Designing a nanobody against SprT

How does a binder hold a surface where oily and charged side chains lie side by side? Our site on SprT, a protein from Gammaproteobacteria, poses this problem. Its helices offer leucines and other hydrophobic residues, mixed with acids and bases, and a short adjoining loop is charged throughout. Covering the first kind is generally favorable, but covering the second costs them their water.

The target sequence is: MNTLIQPINTEQQAEVRQETQRYIALAGELLDREFAPIEVKFDLSGTTAGMFKFDGERSLIRYNPWIFAKYYEENLHDTVPHEVAHYIVHSIKGNRRLKPHGREWQSLMQAFGANPSATFKLDLEGIPQRKQRTHDYHCGCRSHEVSTTRHHRMQRGATYLCRYCNGPLKYRGEQGASEVG

The starting nanobody is: QVQLQESGGGTVQPGGSLKLSCSAAPELDLSSYAAGWFRQAPGQEREFVAGIDNILGLAYYADSVKGRFTISRDNAMNAVYLQMNSVKAEDTAVYYCAASKNILALRRGERIDYWGQGTQVTVSS

Folding the sequences together gives this model.
């Protein structure tokens, strides 16, 4: 059964916009400064939950409404402050020397009371995305879905180990073609 | 036991320069605090001079010193500095190092967690 998640609705989008503005206001209080409201769009797809973007003239935050639908509370409390922190750091430093998740971003995330880890391991089953081919590997304890890039490296002799059992990944086949979602 | 210790005070001519230092004891990680400087002239209330926040390292200045003073922080030395340039007679005061949980509290002079003992700066001909 193909069970694609429906995107967040208008009321949920309004709540996400409000939470975005709440973190901007919180940054203003924490830093004793004013920060402008930011434009928010719900036009991301694929595996990225949110993105801060600056095109040289304007700033905006883009959210993935399907990832938010599947993990609403997690994204509201983690992804939203994550992207606001990027906006705040950019507004103040405005330079390209800073690492995106460097000390400034991490300090602001901690001050927000949000998780400063940049990585989420979320199950994306049912979220619309471009079909990626994955290659099925097995280590003796579990199956692994491996990207085409990593698969080709393994075909050339690279060895990857299971994080759980430390056994080498061995090829079993290809998955994720257009007829499997 | 002294938690914040100022140094670098002294006498300087108008238009001159002076650098104040504030070192924190090893058990006090100054990088976790908003840190800065206050001053108090005889017969006047203590006033905020400059501060640096503990989130992004932003500098904040009283209007009376903007463009003349520069605050900086050195986390490796566990210290904060005030570079005073183009000093004026009205800059004569005892200068106090201070640290607080956040920059708002520091700038308002409320709920200051640590004060230094003060160092005299005298601007005279």
């Amino acid at each position: 059964m193909n069970t694609l998640i429906q995107p967040i609705n208008t009321e949920q989008q309004a709540e996400v916009r409000q939470e975005t503005q709440r973190y901007i206001a919180l940054a203003g209080e924490l830093l004793d400064r004013e920060f402008a409201p930011i434009e928010v769009k719900f036009d991301l797809s694929g595996t990225t939950a949110g993105m801060f973007k600056f095109d040289g003239e304007r700033s905006l935050i883009r959210y993935n409404p399907w990832i938010f639908a599947k993990y609403y509370e997690e994204n509201l409390h983690d992804t939203v402050p994550h992207e606001v922190a990027h906006y705040i750091v950019h507004s103040i430093k405005g330079n390209r020397r800073l690492k995106p998740h460097g000390r400034e971003w991490q300090s602001l995330m901690q001050a927000f009371g949000a998780n400063p880890s940049a990585t989420f391991k979320l199950d994306l089953e049912g979220i619309p995305q471009r079909k990626q081919r994955t290659h099925d590997y097995h280590c003796g304890c579990r199956s692994h879905e491996v990207s085409t890039t990593r698969h080709h490296r393994m075909q050339r002799g690279a060895t990857y180990l299971c994080r759980y059992c430390n056994g080498p990944l061995k090829y079993r086949g290809e998955q994720g073609a257009s007829e499997v979602g | 036991q002294v938690q914040l210790q100022e140094s670098g005070g002294g006498t300087v001519q108008p238009g001159g320069s002076l650098k104040l230092s504030c070192s924190a004891a090893p058990e006090l990680d100054l990088s976790s605090y908003a840190a800065g400087w206050f001053r108090q002239a005889p017969g006047q209330e203590r006033e905020f001079v400059a501060g640096i926040d503990n989130i992004l390292g932003l500098a904040y200045y009283a209007d009376s010193v903007k463009g003349r003073f520069t605050i900086s922080r050195d986390n490796a030395m566990n210290a904060v500095y005030l570079q005073m340039n183009s000093v004026k007679a009205e800059d004569t005061a005892v200068y106090y190092c201070a640290a607080s949980k956040n920059i708002l509290a520091l700038r308002r002079g409320e709920r200051i967690d640590y004060w230094g003992q003060g160092t005299q700066v005298t601007v005279s001909s």

Residues are numbered sequentially along each chain, without an antibody numbering scheme. All structures here are computed, and the effect of each change is inferred from a modelled interface, never measured.

At the start, the binder's CDR2 loop lays Ile55, Leu56 and Leu58 against the target, while its Tyr60 hydrogen bonds to the backbone of target Leu31. From CDR3, Ile103 touches the same leucine and Arg107 forms a salt bridge with target Asp32. Every change below is in the binder.

1. I103M, L104R and R107K, all in CDR3, give a better predicted binder. Where Ile103 only rested against target Leu31, Met103 also meets Asp32 and makes backbone hydrogen bonds with Glu29 and Leu30. Leu104 hardly reached the target, but Arg104 forms salt bridges with Asp32 and Glu34 and hydrogen bonds to the target backbone at Gly28, Glu29 and Arg33. Lys107 keeps the bridge to Asp32. A positive side chain plausibly suits this acidic stretch, though the credit belongs to the group. All three changes are carried forward.

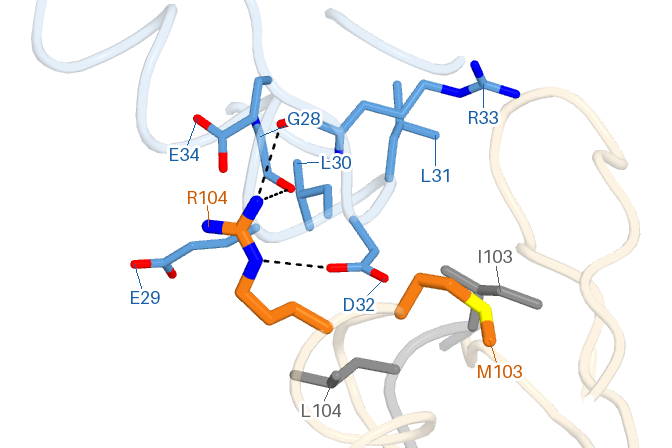
L104R and I103M beside target residues Gly28 to Glu34, with old side chains in gray, new ones in orange and the target's residues in blue. Throughout, dashed lines are the polar contacts of just the one model drawn; the text goes by what most predictions agree on, which may be fewer bonds.

2. I55D, in CDR2, makes a far poorer predicted binder. Ile55 sits against target Leu31, Ser107, Leu108 and Ala111, and with aspartate there, no reliable pose emerges for the complex. The likely reason is that this largely nonpolar patch cannot repay the cost of burying a charge. We keep the isoleucine.

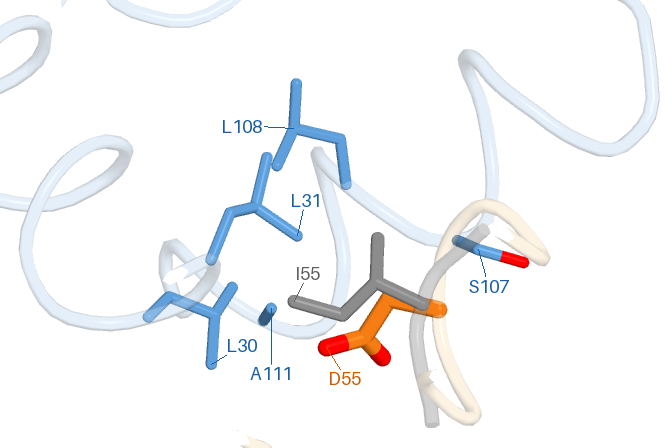
I55D with target Leu31, Ser107, Leu108 and Ala111.

3. With L56F, next door, we get a better predicted binder. Leu56 touched target Leu31, Ile92 and Glu104. Phe56 keeps these and extends to Ile88, Val89 and Lys93, although the binder's Ile55 loses touch with Ala111. The larger ring seems to fill the hydrophobic space between the helices more completely. Since this change comes alone, we can credit it, and it stays.

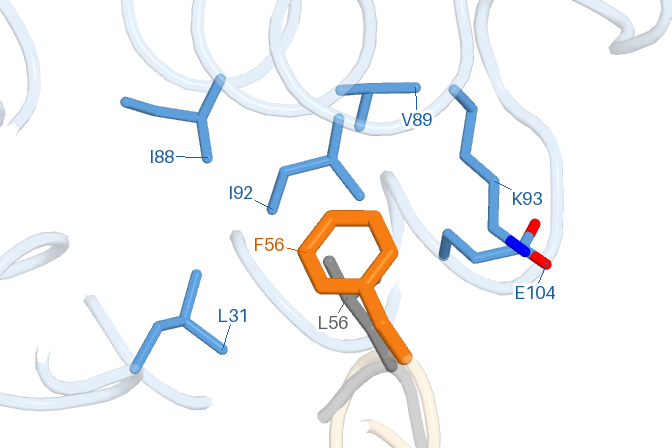
L56F among target Leu31, Ile88, Val89, Ile92, Lys93 and Glu104.

4. A105G, in CDR3, leaves predicted binding about the same. Neither alanine nor glycine makes lasting contact with the target, so removing the methyl group appears to matter little. Ala105 remains.

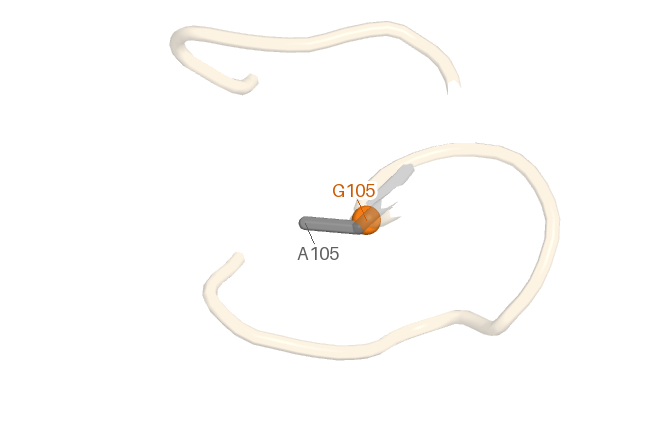
A105G, with no target residue near enough to be drawn.

5. The variant with F56S, K101F and K107V is a much poorer predicted binder. Serine removes the ring that lay among target Leu31, Ile88, Val89 and Ile92, and valine removes the charge that paired with Asp32. Lys101, in CDR3, only grazed Leu30. The variant cannot be placed with confidence, so we have no new contacts to read. Either of the first two losses could matter, but we cannot separate the changes, and none is kept.

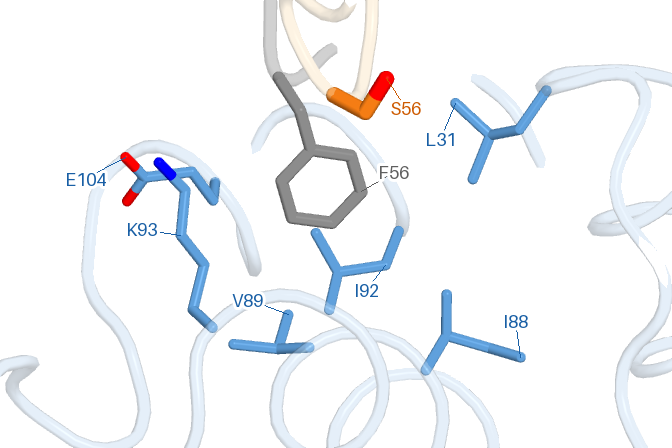
F56S, overlaid on the earlier design's pose, with target Leu31, Ile88, Val89 and Ile92.

6. Y60V together with M103N yields a poorer predicted binder. Valine cannot make the tyrosine's hydrogen bond to the backbone of target Leu31, and merely brushes Asp32. Asn103 still touches Leu31 and Asp32 and bonds to the backbone of Leu30, but the backbone bond to Glu29 is gone. The binder's Arg104 gains a salt bridge to Glu29, apparently too little to compensate. Either change may be responsible, and both are dropped.

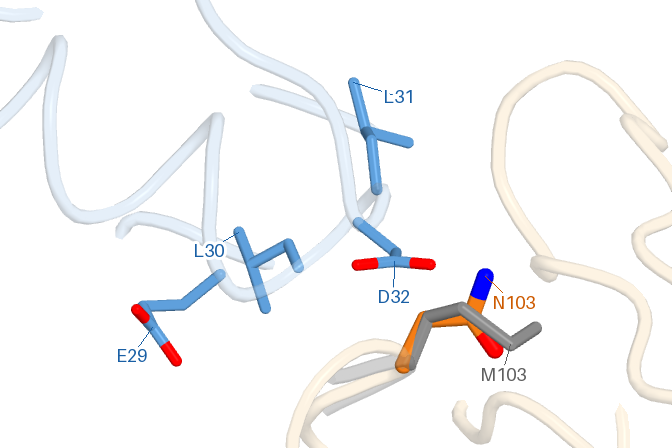
M103N beside target Glu29, Leu30, Leu31 and Asp32.

7. A better predicted binder comes from D53E in CDR2 with N102F in CDR3. Glu53 rests against target Leu31 just as the aspartate did. Asn102 hydrogen bonded to Glu29, and Phe102 trades that bond for a broader contact with Leu26, Glu29 and Leu30. The binder's Arg104 also picks up a salt bridge to Glu29. Covering the leucines with a ring is an attractive explanation, though it is not tested alone. This becomes the best design so far.

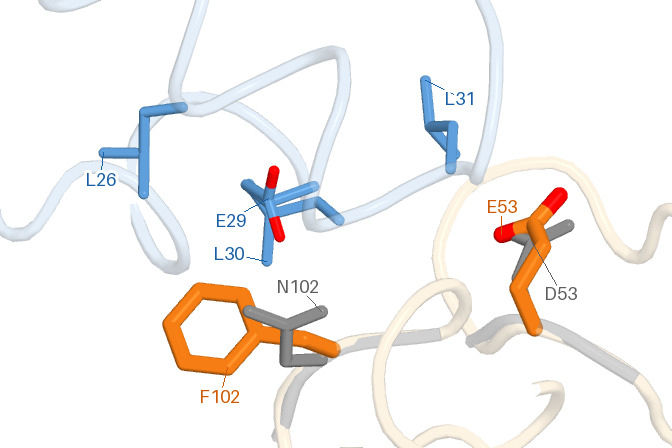
N102F and D53E with target Leu26, Glu29, Leu30 and Leu31.

8. F102H and M103I produce a poorer predicted binder. The smaller, more polar histidine ring meets target Glu29 and Leu30 but no longer Leu26. Ile103 lies against Leu30, Leu31 and Asp32, yet lacks the backbone hydrogen bonds seen with methionine. Branching close to the main chain may hinder that pairing, a reminder that a side chain can affect bonds it does not itself make. We keep Phe102 and Met103.

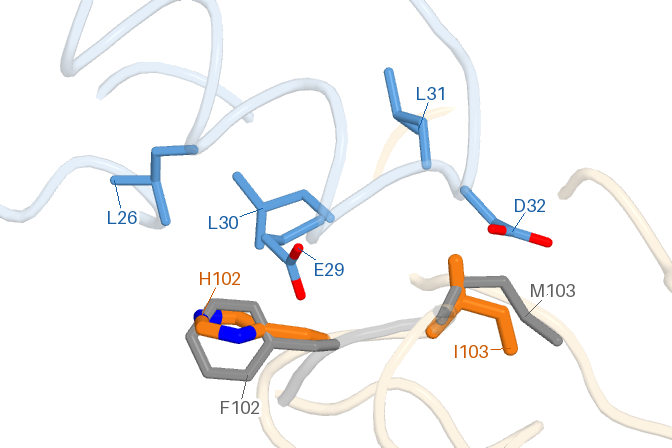
M103I and F102H alongside target Leu26 and Glu29 to Asp32.

9. Combining F102L, M103Y and R104N gives a far poorer predicted binder. Leu102 reaches only target Leu30, giving up Leu26 and Glu29. Tyr103 still touches Leu31 and Asp32 but loses the backbone bonds. Asn104 retains its backbone bond with Glu29, but being neutral it forfeits the salt bridges to Glu29, Asp32 and Glu34, and the bond to Arg33 goes too. These losses probably add up along CDR3, and the variant is set aside.

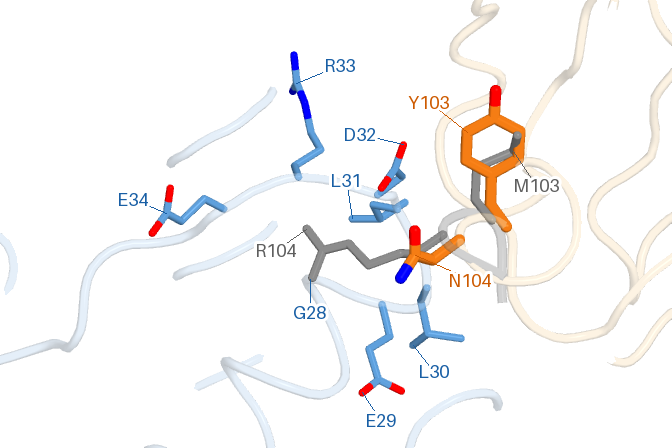
R104N and M103Y facing target residues Gly28 to Glu34.

10. Y60P with F102P is a poorer predicted binder than the best design so far. Pro60 has no stable contact to replace the hydrogen bond to target Leu31. Pro102 touches Glu29 but leaves Leu26 and Leu30. Proline also restricts the backbone, so both lost contact and altered shape could contribute. Neither change is adopted.

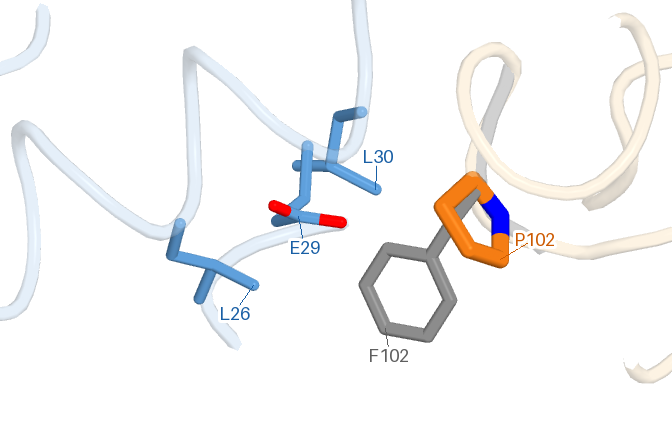
F102P near target Leu26, Glu29 and Leu30.

11. L58F, in CDR2, makes no real difference to predicted binding. Leu58 touches target Ile92, and the phenylalanine adds Arg33, while the binder's Phe56 loses contact with Ile88. The gain and loss may cancel, or this position may simply matter little. Leu58 stays.

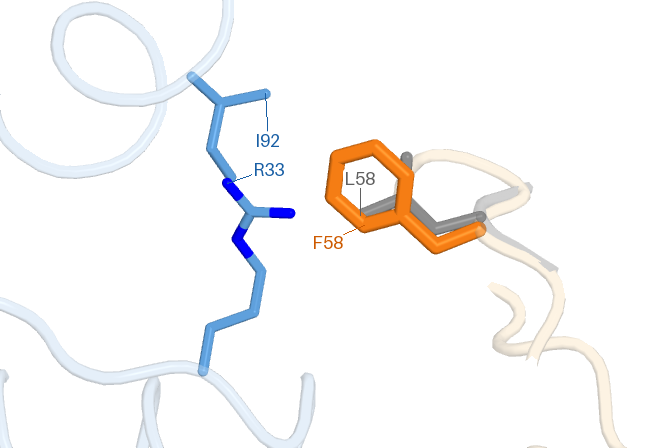
L58F with target Arg33 and Ile92.

12. After L58E and Y60S, the variant is about as good a predicted binder as before. Both positions let go of the target, giving up the contact with Ile92 and the hydrogen bond to Leu31, while the binder's Phe56 gains contact with target Leu108. So neither old contact looks essential. This shifts suspicion in variants 6 and 10 toward M103N and F102P, although valine or proline at 60 could have costs that serine does not. The best design so far is unchanged.

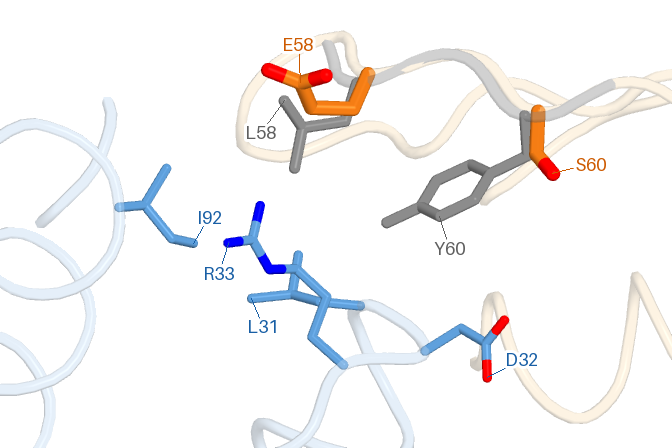
Y60S and L58E near target Leu31, Asp32, Arg33 and Ile92.

13. K107R, which restores the starting residue, gives neither a better nor a poorer predicted binder. Both side chains form the salt bridge with target Asp32, and the arginine also leans against it. Either positive group seems to serve, which suggests that the gain in variant 1 came from positions 103 and 104. We retain Lys107.

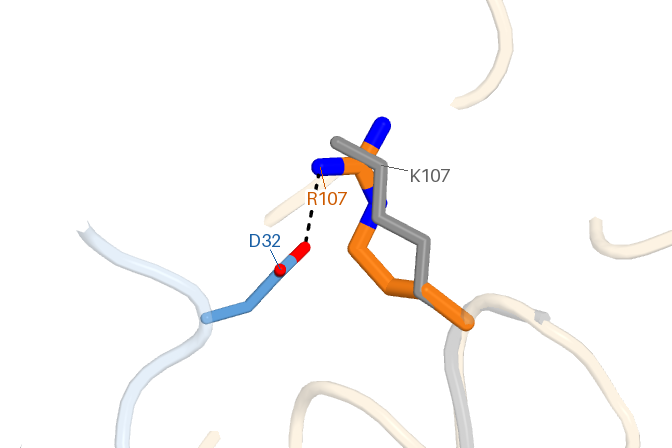
K107R beside target Asp32.

14. From F56Y, K101T and F102Y we obtain a far poorer predicted binder. Tyr56 keeps target Ile92 and Glu104 and hydrogen bonds to Arg96, but loses Leu31, Ile88, Val89 and Lys93. Thr101, like the lysine, scarcely meets Leu30, and Tyr102 preserves the contacts of phenylalanine. That points toward position 56, where the hydroxyl may draw the ring out of its hydrophobic seat, though the other changes are not cleared. All three are discarded.

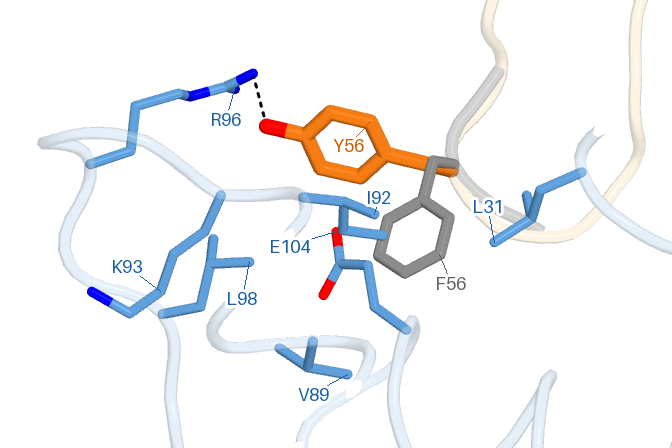
F56Y with target Leu31, Val89, Ile92, Lys93, Arg96 and Glu104.

15. F56Y, now with F102L and the CDR3 change R111S, gives a poorer predicted binder. Tyr56 again bonds to target Arg96 and abandons Leu31, Ile88, Val89 and Lys93. Leu102 misses Leu26, Ser111 loses the arginine's marginal contact with Glu29, and the binder's Ile55 slips off Leu30. The repeated pattern supports our suspicion of the hydroxyl, but the contacts do not explain why this drop is smaller than in variant 14. These changes are not kept.

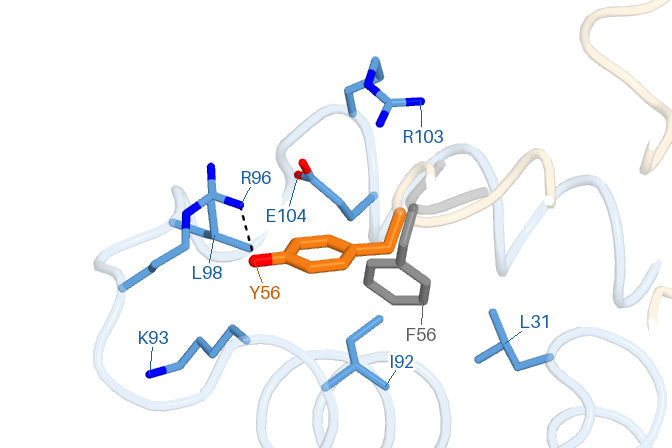
F56Y among target Leu31, Ile92, Lys93, Arg96 and Glu104.

The best design overall is variant 7, which carries D53E, L56F, N102F, I103M, L104R and R107K. It is a far better predicted binder than the starting nanobody, with a confidently modelled interface.

Its sequence is: QVQLQESGGGTVQPGGSLKLSCSAAPELDLSSYAAGWFRQAPGQEREFVAGIENIFGLAYYADSVKGRFTISRDNAMNAVYLQMNSVKAEDTAVYYCAASKFMRALKRGERIDYWGQGTQVTVSS

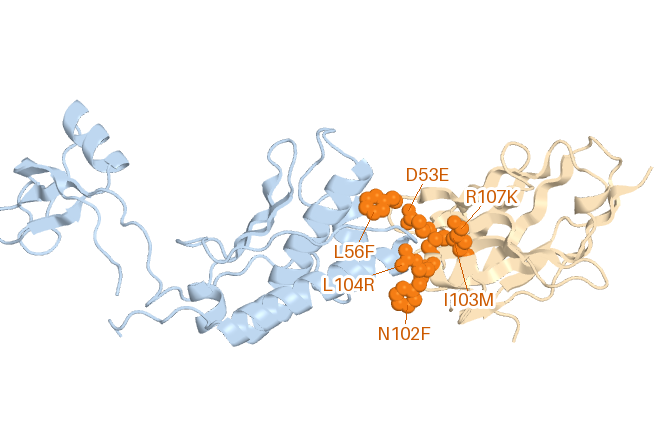
The final complex, with the target in pale blue, the binder in pale orange and side chains that differ from the start as orange spheres.

So what does this target want? In CDR2, the predictions favor hydrophobic side chains: isoleucine at 55 against target Leu30, Leu31 and Leu108, and phenylalanine at 56 reaching Ile88, Val89 and Ile92. In CDR3, with the caution that these changes came in groups, they favor phenylalanine at 102 over target Leu26 and Leu30, methionine at 103 with its backbone paired to the target's, and arginine at 104 among Glu29, Asp32 and Glu34. Lysine or arginine at 107 can partner Asp32, and binder positions 58, 60 and 105 tolerate some substitution.

The clearest thing to avoid is a negative charge at 55. The predictions also lean against polar residues at 56, even tyrosine, smaller side chains at 102, replacements at 103 that break the backbone pairing, and loss of positive charge at 104 or 107.